Antibody side chains against argininosuccinate lyase 2

This site on argininosuccinate lyase 2 (argH2) from Mesorhizobium japonicum mixes oily leucine and phenylalanine side chains with glutamates, serines and a glutamine, along a helix and its neighbouring loops and strands. A binder has to cover the nonpolar surface without burying polar groups unpartnered.

Target sequence: ATELQRHSIPIPETWLATSIRDVENILAHGTLPVVVKPVSGSGSSGVRLCDSAAAAIAGFNSAKSVLQDQVDLPSPDILIQQYVEGKEYSAEIIAYDGKLHCLGILAKHKGPPPCFVEVGHDFPAPLLEPSLQELASFASGAVSALGLEFGPAHVEFVITESGPVIIEVNPRLAGGMIPVMLSHALGTSILDMVIRLYA

Starting antibody Fv: VH: QITLKESGPTLVKPTQTLTLTCTVSGFSLGSYGMHWIRQPPGKALEWLGVIYASGSTYYNAAFMSRLTITKDNSKNQVVLTMNNMDPVDTATYYCARKQWMVGYFDYWGQGTLVTVSS VL: DIQMTQSPSSLSASVGDRVTITCKASQDIRNFVAWYQQKPGKAPKLLIYDASRLETGVPDRFSGSGYGTDFTFTISSLQPEDIATYFCQQKNNLPYTFGQGTKLEIK

Predicted complex (target, then binder):
Amino acid sequence: ATELQRHSIPIPETWLATSIRDVENILAHGTLPVVVKPVSGSGSSGVRLCDSAAAAIAGFNSAKSVLQDQVDLPSPDILIQQYVEGKEYSAEIIAYDGKLHCLGILAKHKGPPPCFVEVGHDFPAPLLEPSLQELASFASGAVSALGLEFGPAHVEFVITESGPVIIEVNPRLAGGMIPVMLSHALGTSILDMVIRLYA
Amino acid sequence: QITLKESGPTLVKPTQTLTLTCTVSGFSLGSYGMHWIRQPPGKALEWLGVIYASGSTYYNAAFMSRLTITKDNSKNQVVLTMNNMDPVDTATYYCARKQWMVGYFDYWGQGTLVTVSS
Amino acid sequence: DIQMTQSPSSLSASVGDRVTITCKASQDIRNFVAWYQQKPGKAPKLLIYDASRLETGVPDRFSGSGYGTDFTFTISSLQPEDIATYFCQQKNNLPYTFGQGTKLEIK
Repeated sequence: ATELQRHSIPIPETWLATSIRDVENILAHGTLPVVVKPVSGSGSSGVRLCDSAAAAIAGFNSAKSVLQDQVDLPSPDILIQQYVEGKEYSAEIIAYDGKLHCLGILAKHKGPPPCFVEVGHDFPAPLLEPSLQELASFASGAVSALGLEFGPAHVEFVITESGPVIIEVNPRLAGGMIPVMLSHALGTSILDMVIRLYA
Repeated sequence: QITLKESGPTLVKPTQTLTLTCTVSGFSLGSYGMHWIRQPPGKALEWLGVIYASGSTYYNAAFMSRLTITKDNSKNQVVLTMNNMDPVDTATYYCARKQWMVGYFDYWGQGTLVTVSS
Repeated sequence: DIQMTQSPSSLSASVGDRVTITCKASQDIRNFVAWYQQKPGKAPKLLIYDASRLETGVPDRFSGSGYGTDFTFTISSLQPEDIATYFCQQKNNLPYTFGQGTKLEIK
């Protein structure tokens, strides 16, 4: 987050909570709605949109339960993030040999709030080539700003009325069916490409 | 208030390199890409290329062998460099901005006429 | 590249006349066309976007229509201040491409 801010890349306001008191303090100074999610996890497991303090406390406890089932953390941390309204997309980027290659831009489809269960993806996103090029440049810029020089990166972002906002940058392949969808659409195995990078 | 202004030489000899500067105000070059578009006298506008907010560039293939677009976000400047100028490159050169994802240009500089002749 | 071909290249009309300019794309671009007005020595001004939508502050005598490859720009009642060159732009693909323009004069 801080490195992205140094490069003037838009990100939503994000806080770390370790207790219900932290949640209450954040909400006393912050603007609802917020997204409550585990600090580590995949997909939308334990992720919740919260439009009240009671919902945020419930989301904190749910996210904490997810972390305790998956990892042995003495006091698992929960992220509370300003909700950013807009159409959500992802970019799959491969970094190698000093170059960034955007394999594609996907549009995400999510279930209704508050859980936002992923219900589908479109590849390529239903956008014109110039718009896809703009998004690819934005996502690649974020990866570059974080100093990722080798390997895959999965970038999640939202398009708002005032422009794109980065939600997450993960130095790994996307989860779910995304690598399979991209492999089928591109006519080559994305997993094989990544394995060759590390071989 | 959003403004864009092109500056640079108005006369260039054949084979020389053209350098034009677009100075902007009212928005951040870290947030918006900048496009270069030219208009030969009496002819259609030609899109030359873009430097995105990230610093990545995309050039029209017809010009990419001689075109470089750079920027300095702290100076609010975008620079067009075009090598090996020819009389057919005589045109008014514009810098322009568009809204994200819109695809149409709503902010233009006043333009600067560059004449290429011996 | 997508070619945008305009007709006519010039046009003379009287105040109050209905003026029509056409633009043809070399491939299907759905409704992804804009129309600009350019007065002598000035930068272009966006009038119509997405084939038929009026930009904020543009008088409603200007309109556009079309889908696919054939697009029409209309001034319903020509005014003296409408003397300019008008041209289309496609946003379907890079590079962005423009029609060659229609010079409009008033008799």

The structures and binding effects described here are computed estimates that experiments would have to confirm. Antibody residues are marked heavy or light, and numbering runs sequentially along each chain.

At the start, heavy Trp100 and Met101 lie against a largely nonpolar target patch, while heavy Lys98 forms a salt bridge with target Glu134. The light chain covers target Leu128 through Pro130.

1. What follows from swapping heavy Tyr58 to Thr in CDR-H2, with heavy Trp100 to Leu and Met101 to Val in CDR-H3? Prediction: The design ranks lower than the start, which remains the running best. Previously, Tyr58 touched target Gln133, Trp100 covered target Glu134, Phe138, Gly163 and Pro164, and Met101 met target Leu127, Ser131 and Leu135. The smaller replacements probably cover less surface, but they cannot be placed reliably, and no single swap can be blamed.

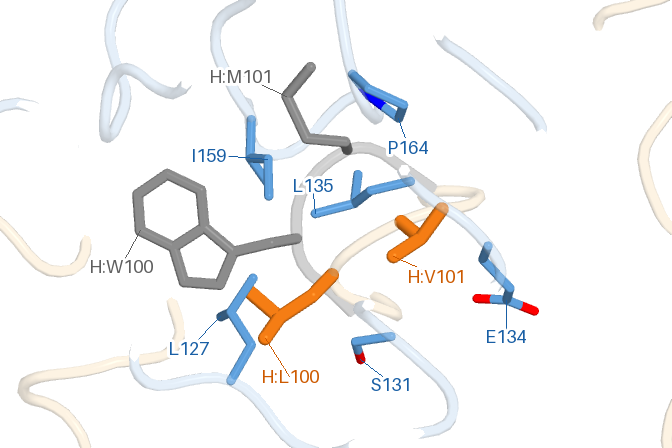
Heavy Met101 to Val and Trp100 to Leu near target Leu127, Glu134 and Leu135, with the old binder overlaid on the new pose (old side chains gray, new orange, target blue). Throughout, dashed lines are the polar contacts of just the one model drawn; the discussion ignores those that don't recur across predictions.

2. How does the start respond to heavy Trp100 to Arg, heavy Met101 to Thr and, in CDR-L1, light Phe32 to Ile? Prediction: The combination is expected to be harmful and is dropped. It puts polar groups where hydrophobic ones met target Phe138 and Leu135, and removes the ring resting on target Leu128. Poorer nonpolar packing is a plausible cause, though the new geometry is uncertain.

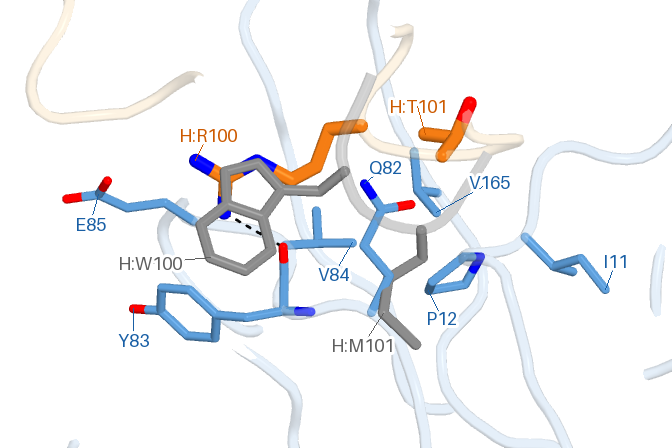
Heavy Trp100 to Arg and Met101 to Thr, with the old binder overlaid on the new pose and target Ile11, Tyr83 and Glu85 drawn.

3. What about heavy Ser54 to Gly in CDR-H2, heavy Met101 to Leu, light Phe32 to Tyr and, in CDR-L3, light Asn92 to Tyr? Prediction: The modelled interface improves, making this the running best. Heavy Leu101 trades methionine's contacts for target Tyr89 and Ile159. Both new tyrosines rest on target Leu128, which light Asn92 only grazed, and heavy Gly54 uses its backbone to keep a hydrogen bond to target Ser137. Elsewhere, heavy Tyr52 gains a hydrogen bond to target Gln133, while the light chain loses those to target Glu129. Better nonpolar coverage may outweigh that loss, but the credit belongs to the swaps as a group.

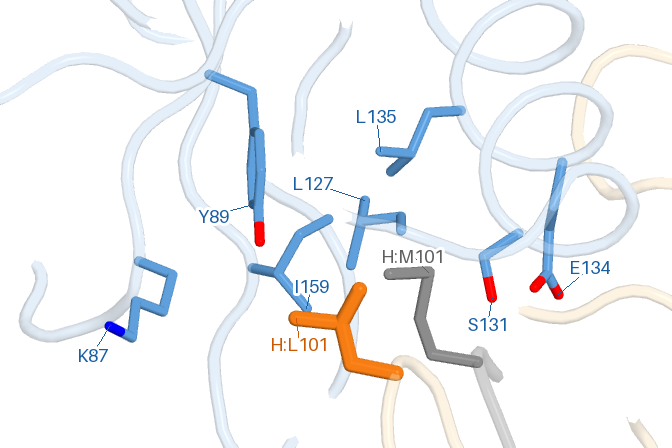
Heavy Met101 to Leu among target Tyr89, Leu127, Leu135 and Ile159.

4. What happens on swapping heavy Trp100 to Met and light Tyr92 to Asn? Prediction: A much weaker binder is expected, so design 3 stands. The tryptophan spanned target Glu134, Leu135, Phe138, Ile159, Gly163 and Pro164, and the tyrosine covered target Leu128. A flexible thioether and a small amide probably cannot replace those broad rings, although no dependable pose shows what they do.

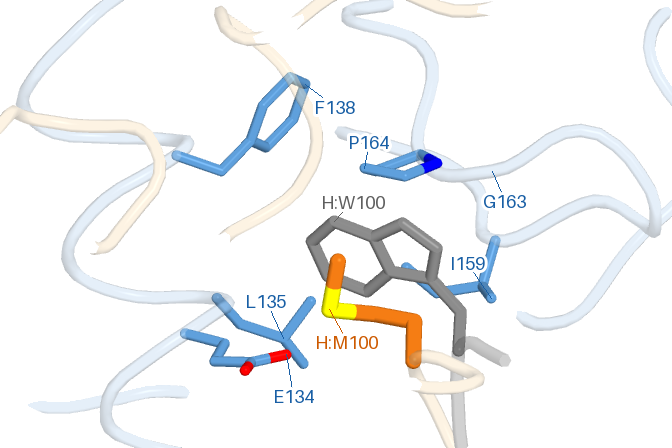
Heavy Trp100 to Met beside target Leu135, Phe138 and Pro164.

5. How does heavy Ser56 to Glu in CDR-H2 fare alongside three reversions, heavy Leu101 to Met, light Tyr32 to Phe and light Tyr92 to Asn? Prediction: This design ranks far lower and is set aside. Heavy Ser56 hydrogen-bonded to target Ser137, and a longer, negative side chain may suit this acidic helix poorly. However, the new contacts are unresolved, and the reversions also alter residues that met target Tyr89, Ile159 and Leu128.

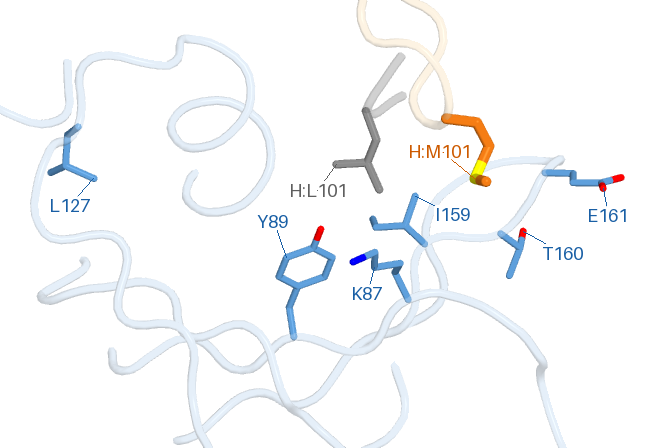
Heavy Leu101 to Met near target Tyr89, Leu127 and Ile159.

6. What is the effect of heavy Tyr32 to Asn alone, in CDR-H1? Prediction: The swap is expected to be harmless but offers no clear gain, so tyrosine stays. Its ring lay against target Ser162 and Gly163, with a hydrogen bond to the Ser162 backbone, whereas asparagine makes no lasting contact. Heavy Tyr58 also leaves target Gln133, but heavy Ser31 and Ala53 settle against target Phe138, which may compensate.

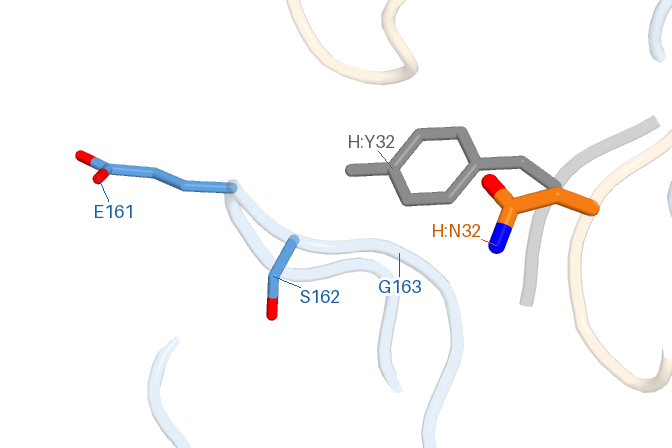
Heavy Tyr32 to Asn beside target Glu161, Ser162 and Gly163.

7. Where does a design rank with heavy Lys98 to Gln in CDR-H3, plus heavy Leu101 to Met, light Tyr32 to Phe and light Tyr92 to Asn? Prediction: It ranks lower than design 3, which is kept. Neutral glutamine cannot reproduce lysine's salt bridge to target Glu134. That could matter, but with an uncertain pose and the reversions also present, the value of the charge cannot be separated out.

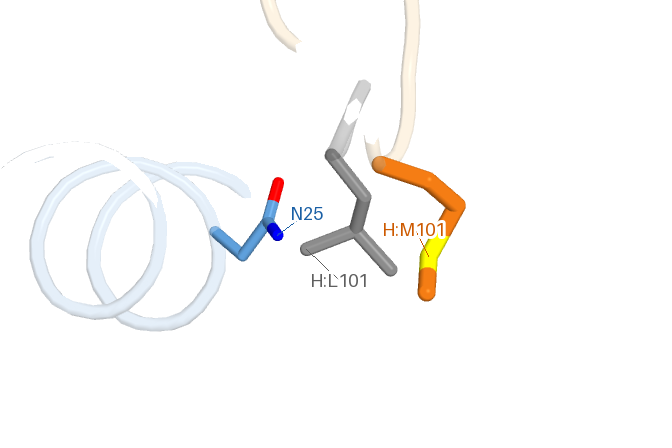
Heavy Leu101 to Met, with the old binder overlaid on the new pose and target Asn25 drawn.

8. What if light Tyr96 to Ser, in CDR-L3, accompanies heavy Leu101 to Met, light Tyr32 to Phe and light Tyr92 to Asn? Prediction: The set is expected to be severely damaging and is not retained. Light Tyr96 lay against target Pro130, and serine lacks the aromatic face that pairs well with proline. The model gives no trustworthy arrangement, and the reversions shared with designs 5 and 7 may account for much of the decline.

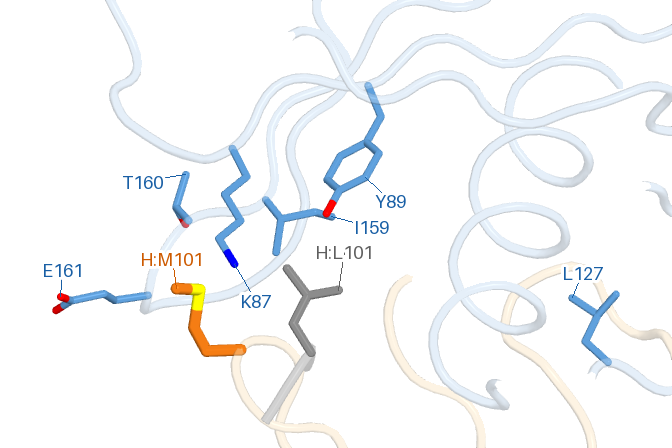
Heavy Leu101 to Met with target Lys87, Tyr89 and Ile159.

9. What does heavy Ala53 to Thr do in CDR-H2? Prediction: The swap is expected to be advantageous and joins the running best. Alanine only brushed target Phe138, and threonine brushes target Ser137 and Phe138. It adds a hydroxyl and a methyl at the rim of the interface, but these faint contacts do not explain the gain.

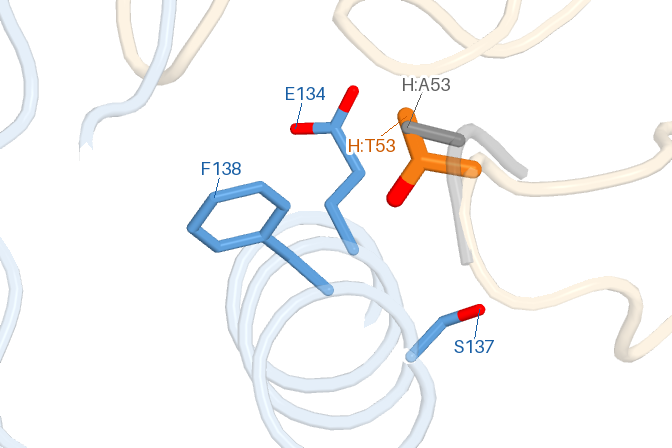
Heavy Ala53 to Thr near target Glu134, Ser137 and Phe138.

10. How does heavy Thr53 to Met compare? Prediction: The modelled interface deteriorates, and threonine stays. Methionine reaches further, to target Ile9, Phe138 and Gly141, and hydrogen bonds appear elsewhere. Yet heavy Trp100 loses target Ile159, heavy Tyr32 no longer lies against target Ser162, and light Lys91 leaves target Leu128. The longer side chain may win its own contacts by shifting the rest of the antibody.

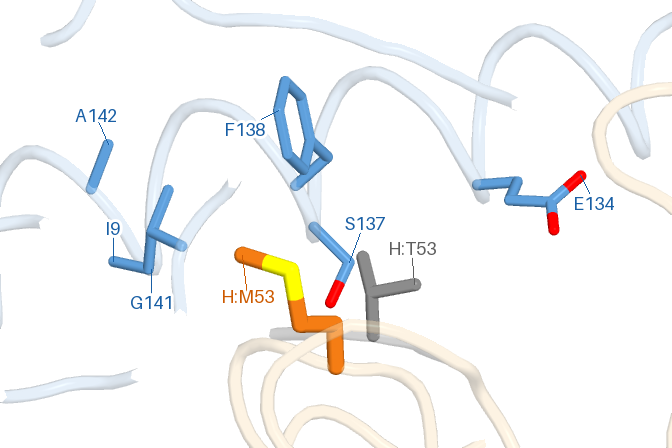
Heavy Thr53 to Met among target Ile9, Phe138 and Gly141.

11. And heavy Thr53 to Leu? Prediction: This is expected to be a far weaker binder than design 9, which carries on. Threonine sat lightly beside target Ser137 and Phe138, while the leucine design has no well-defined placement. Together with the alanine and methionine results, this suggests room for only modest bulk, with branched leucine less able to bend away than methionine.

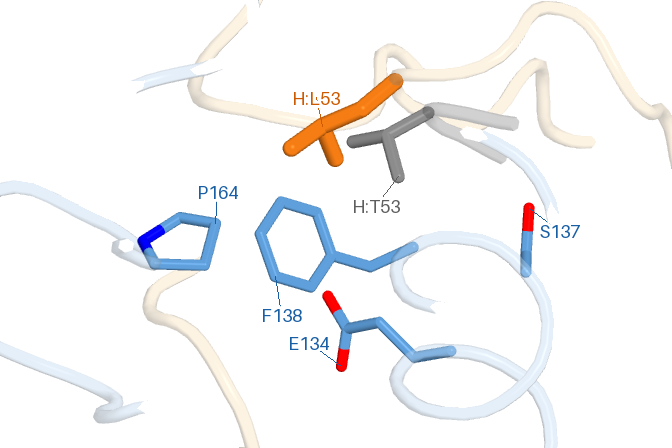
Heavy Thr53 to Leu near target Ser137, Phe138 and Pro164.

12. What comes of pairing heavy Tyr52 to Trp in CDR-H2 with light Lys91 to Tyr in CDR-L3? Prediction: The design ranks higher and becomes the running best. Tryptophan keeps the hydrogen bond to target Gln133 and lays a larger ring over the same target residues, Gln133, Glu134 and Ser137. Light Tyr91 has less contact with target Leu128 than lysine did. New hydrogen bonds link the heavy Leu101 backbone to target Ser131 and Glu134, and heavy Tyr32 to the target Gly163 backbone. The gain may reflect better overall seating, though neither swap is tested alone.

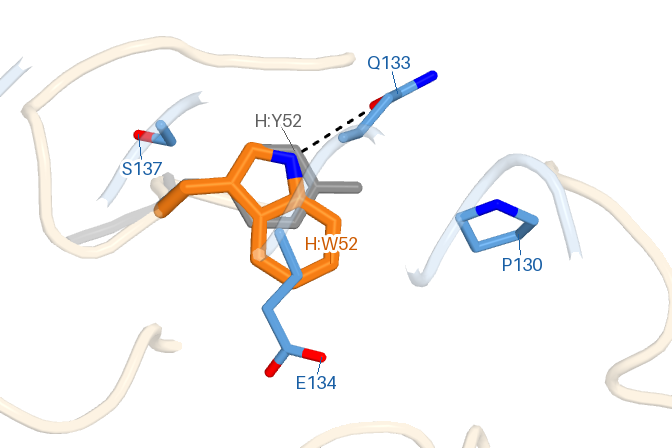
Heavy Tyr52 to Trp beside target Gln133, Glu134 and Ser137.

13. How do heavy Trp52 to Leu, Thr53 to Ile, Trp100 to Ile and Leu101 to Trp fare together? Prediction: The modelled interface deteriorates sharply, leaving design 12 in place. Smaller side chains replace the rings over target Gln133 and Phe138, while bulk is added at heavy position 53 and where leucine fitted against target Tyr89, Leu135 and Ile159. Every replacement is hydrophobic, so shape is a likely problem, but the pose is too uncertain to say where.

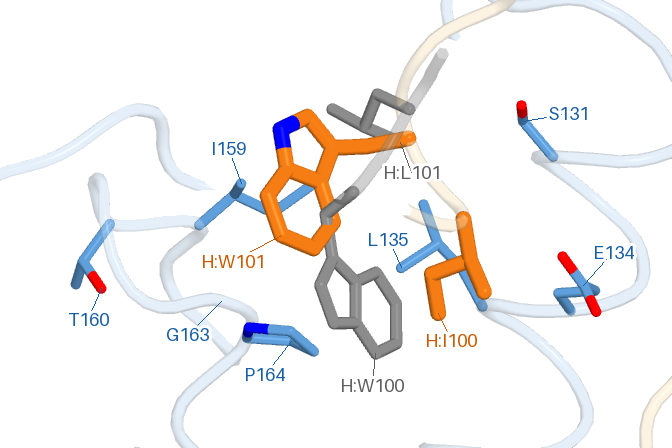
Heavy Leu101 to Trp and Trp100 to Ile near target Leu135, Ile159 and Pro164.

14. What results from heavy Trp100 to His alone? Prediction: The swap is expected to be very harmful and is not kept. Histidine touches target Gly163 and Pro164 but gives up tryptophan's packing against target Glu134, Leu135, Phe138 and Ile159. Heavy Tyr32 and Trp52 also lose hydrogen bonds, although heavy Ser56 and Leu101 gain contacts. The smaller, more polar ring apparently cannot fill this nonpolar patch.

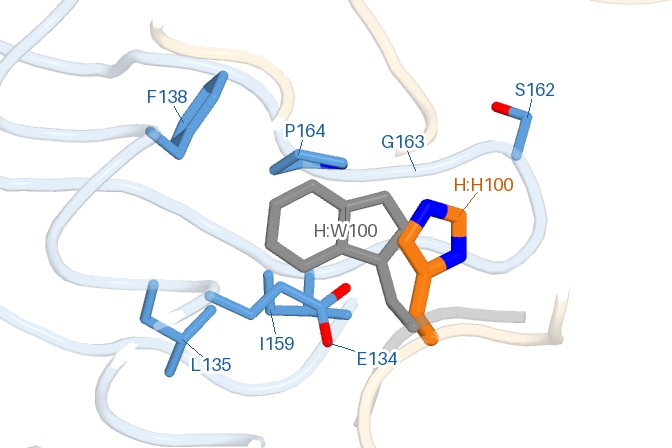
Heavy Trp100 to His among target Leu135, Phe138, Ile159 and Pro164.

Design 12 is the overall best and ranks far higher than the start, with moderate confidence in its predicted interface. It carries heavy Trp52, Thr53, Gly54 and Leu101, and light Tyr32, Tyr91 and Tyr92.

Final sequence: VH: QITLKESGPTLVKPTQTLTLTCTVSGFSLGSYGMHWIRQPPGKALEWLGVIWTGGSTYYNAAFMSRLTITKDNSKNQVVLTMNNMDPVDTATYYCARKQWLVGYFDYWGQGTLVTVSS VL: DIQMTQSPSSLSASVGDRVTITCKASQDIRNYVAWYQQKPGKAPKLLIYDASRLETGVPDRFSGSGYGTDFTFTISSLQPEDIATYFCQQYYNLPYTFGQGTKLEIK

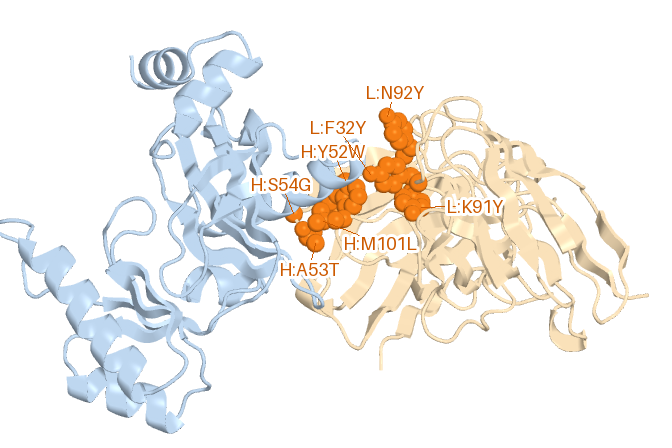
The whole final complex, with the target pale blue, the binder pale orange and side chains that differ from the start as orange spheres.

The predictions most clearly favor tryptophan at heavy 100, over target Leu135, Phe138 and Ile159, and a compact threonine at heavy 53. Grouped swaps support leucine at heavy 101, tryptophan at heavy 52 together with tyrosine at light 91, and tyrosines at light 32, 92 and 96 around target Leu128 and Pro130. The favored model also pairs heavy Lys98 with target Glu134, and small residues at heavy 54 and 56 with target Ser137, while heavy 32 appears more forgiving. The predictions argue against shrinking the ring at heavy 100, putting methionine or leucine at heavy 53, or adding local contacts at the expense of packing elsewhere.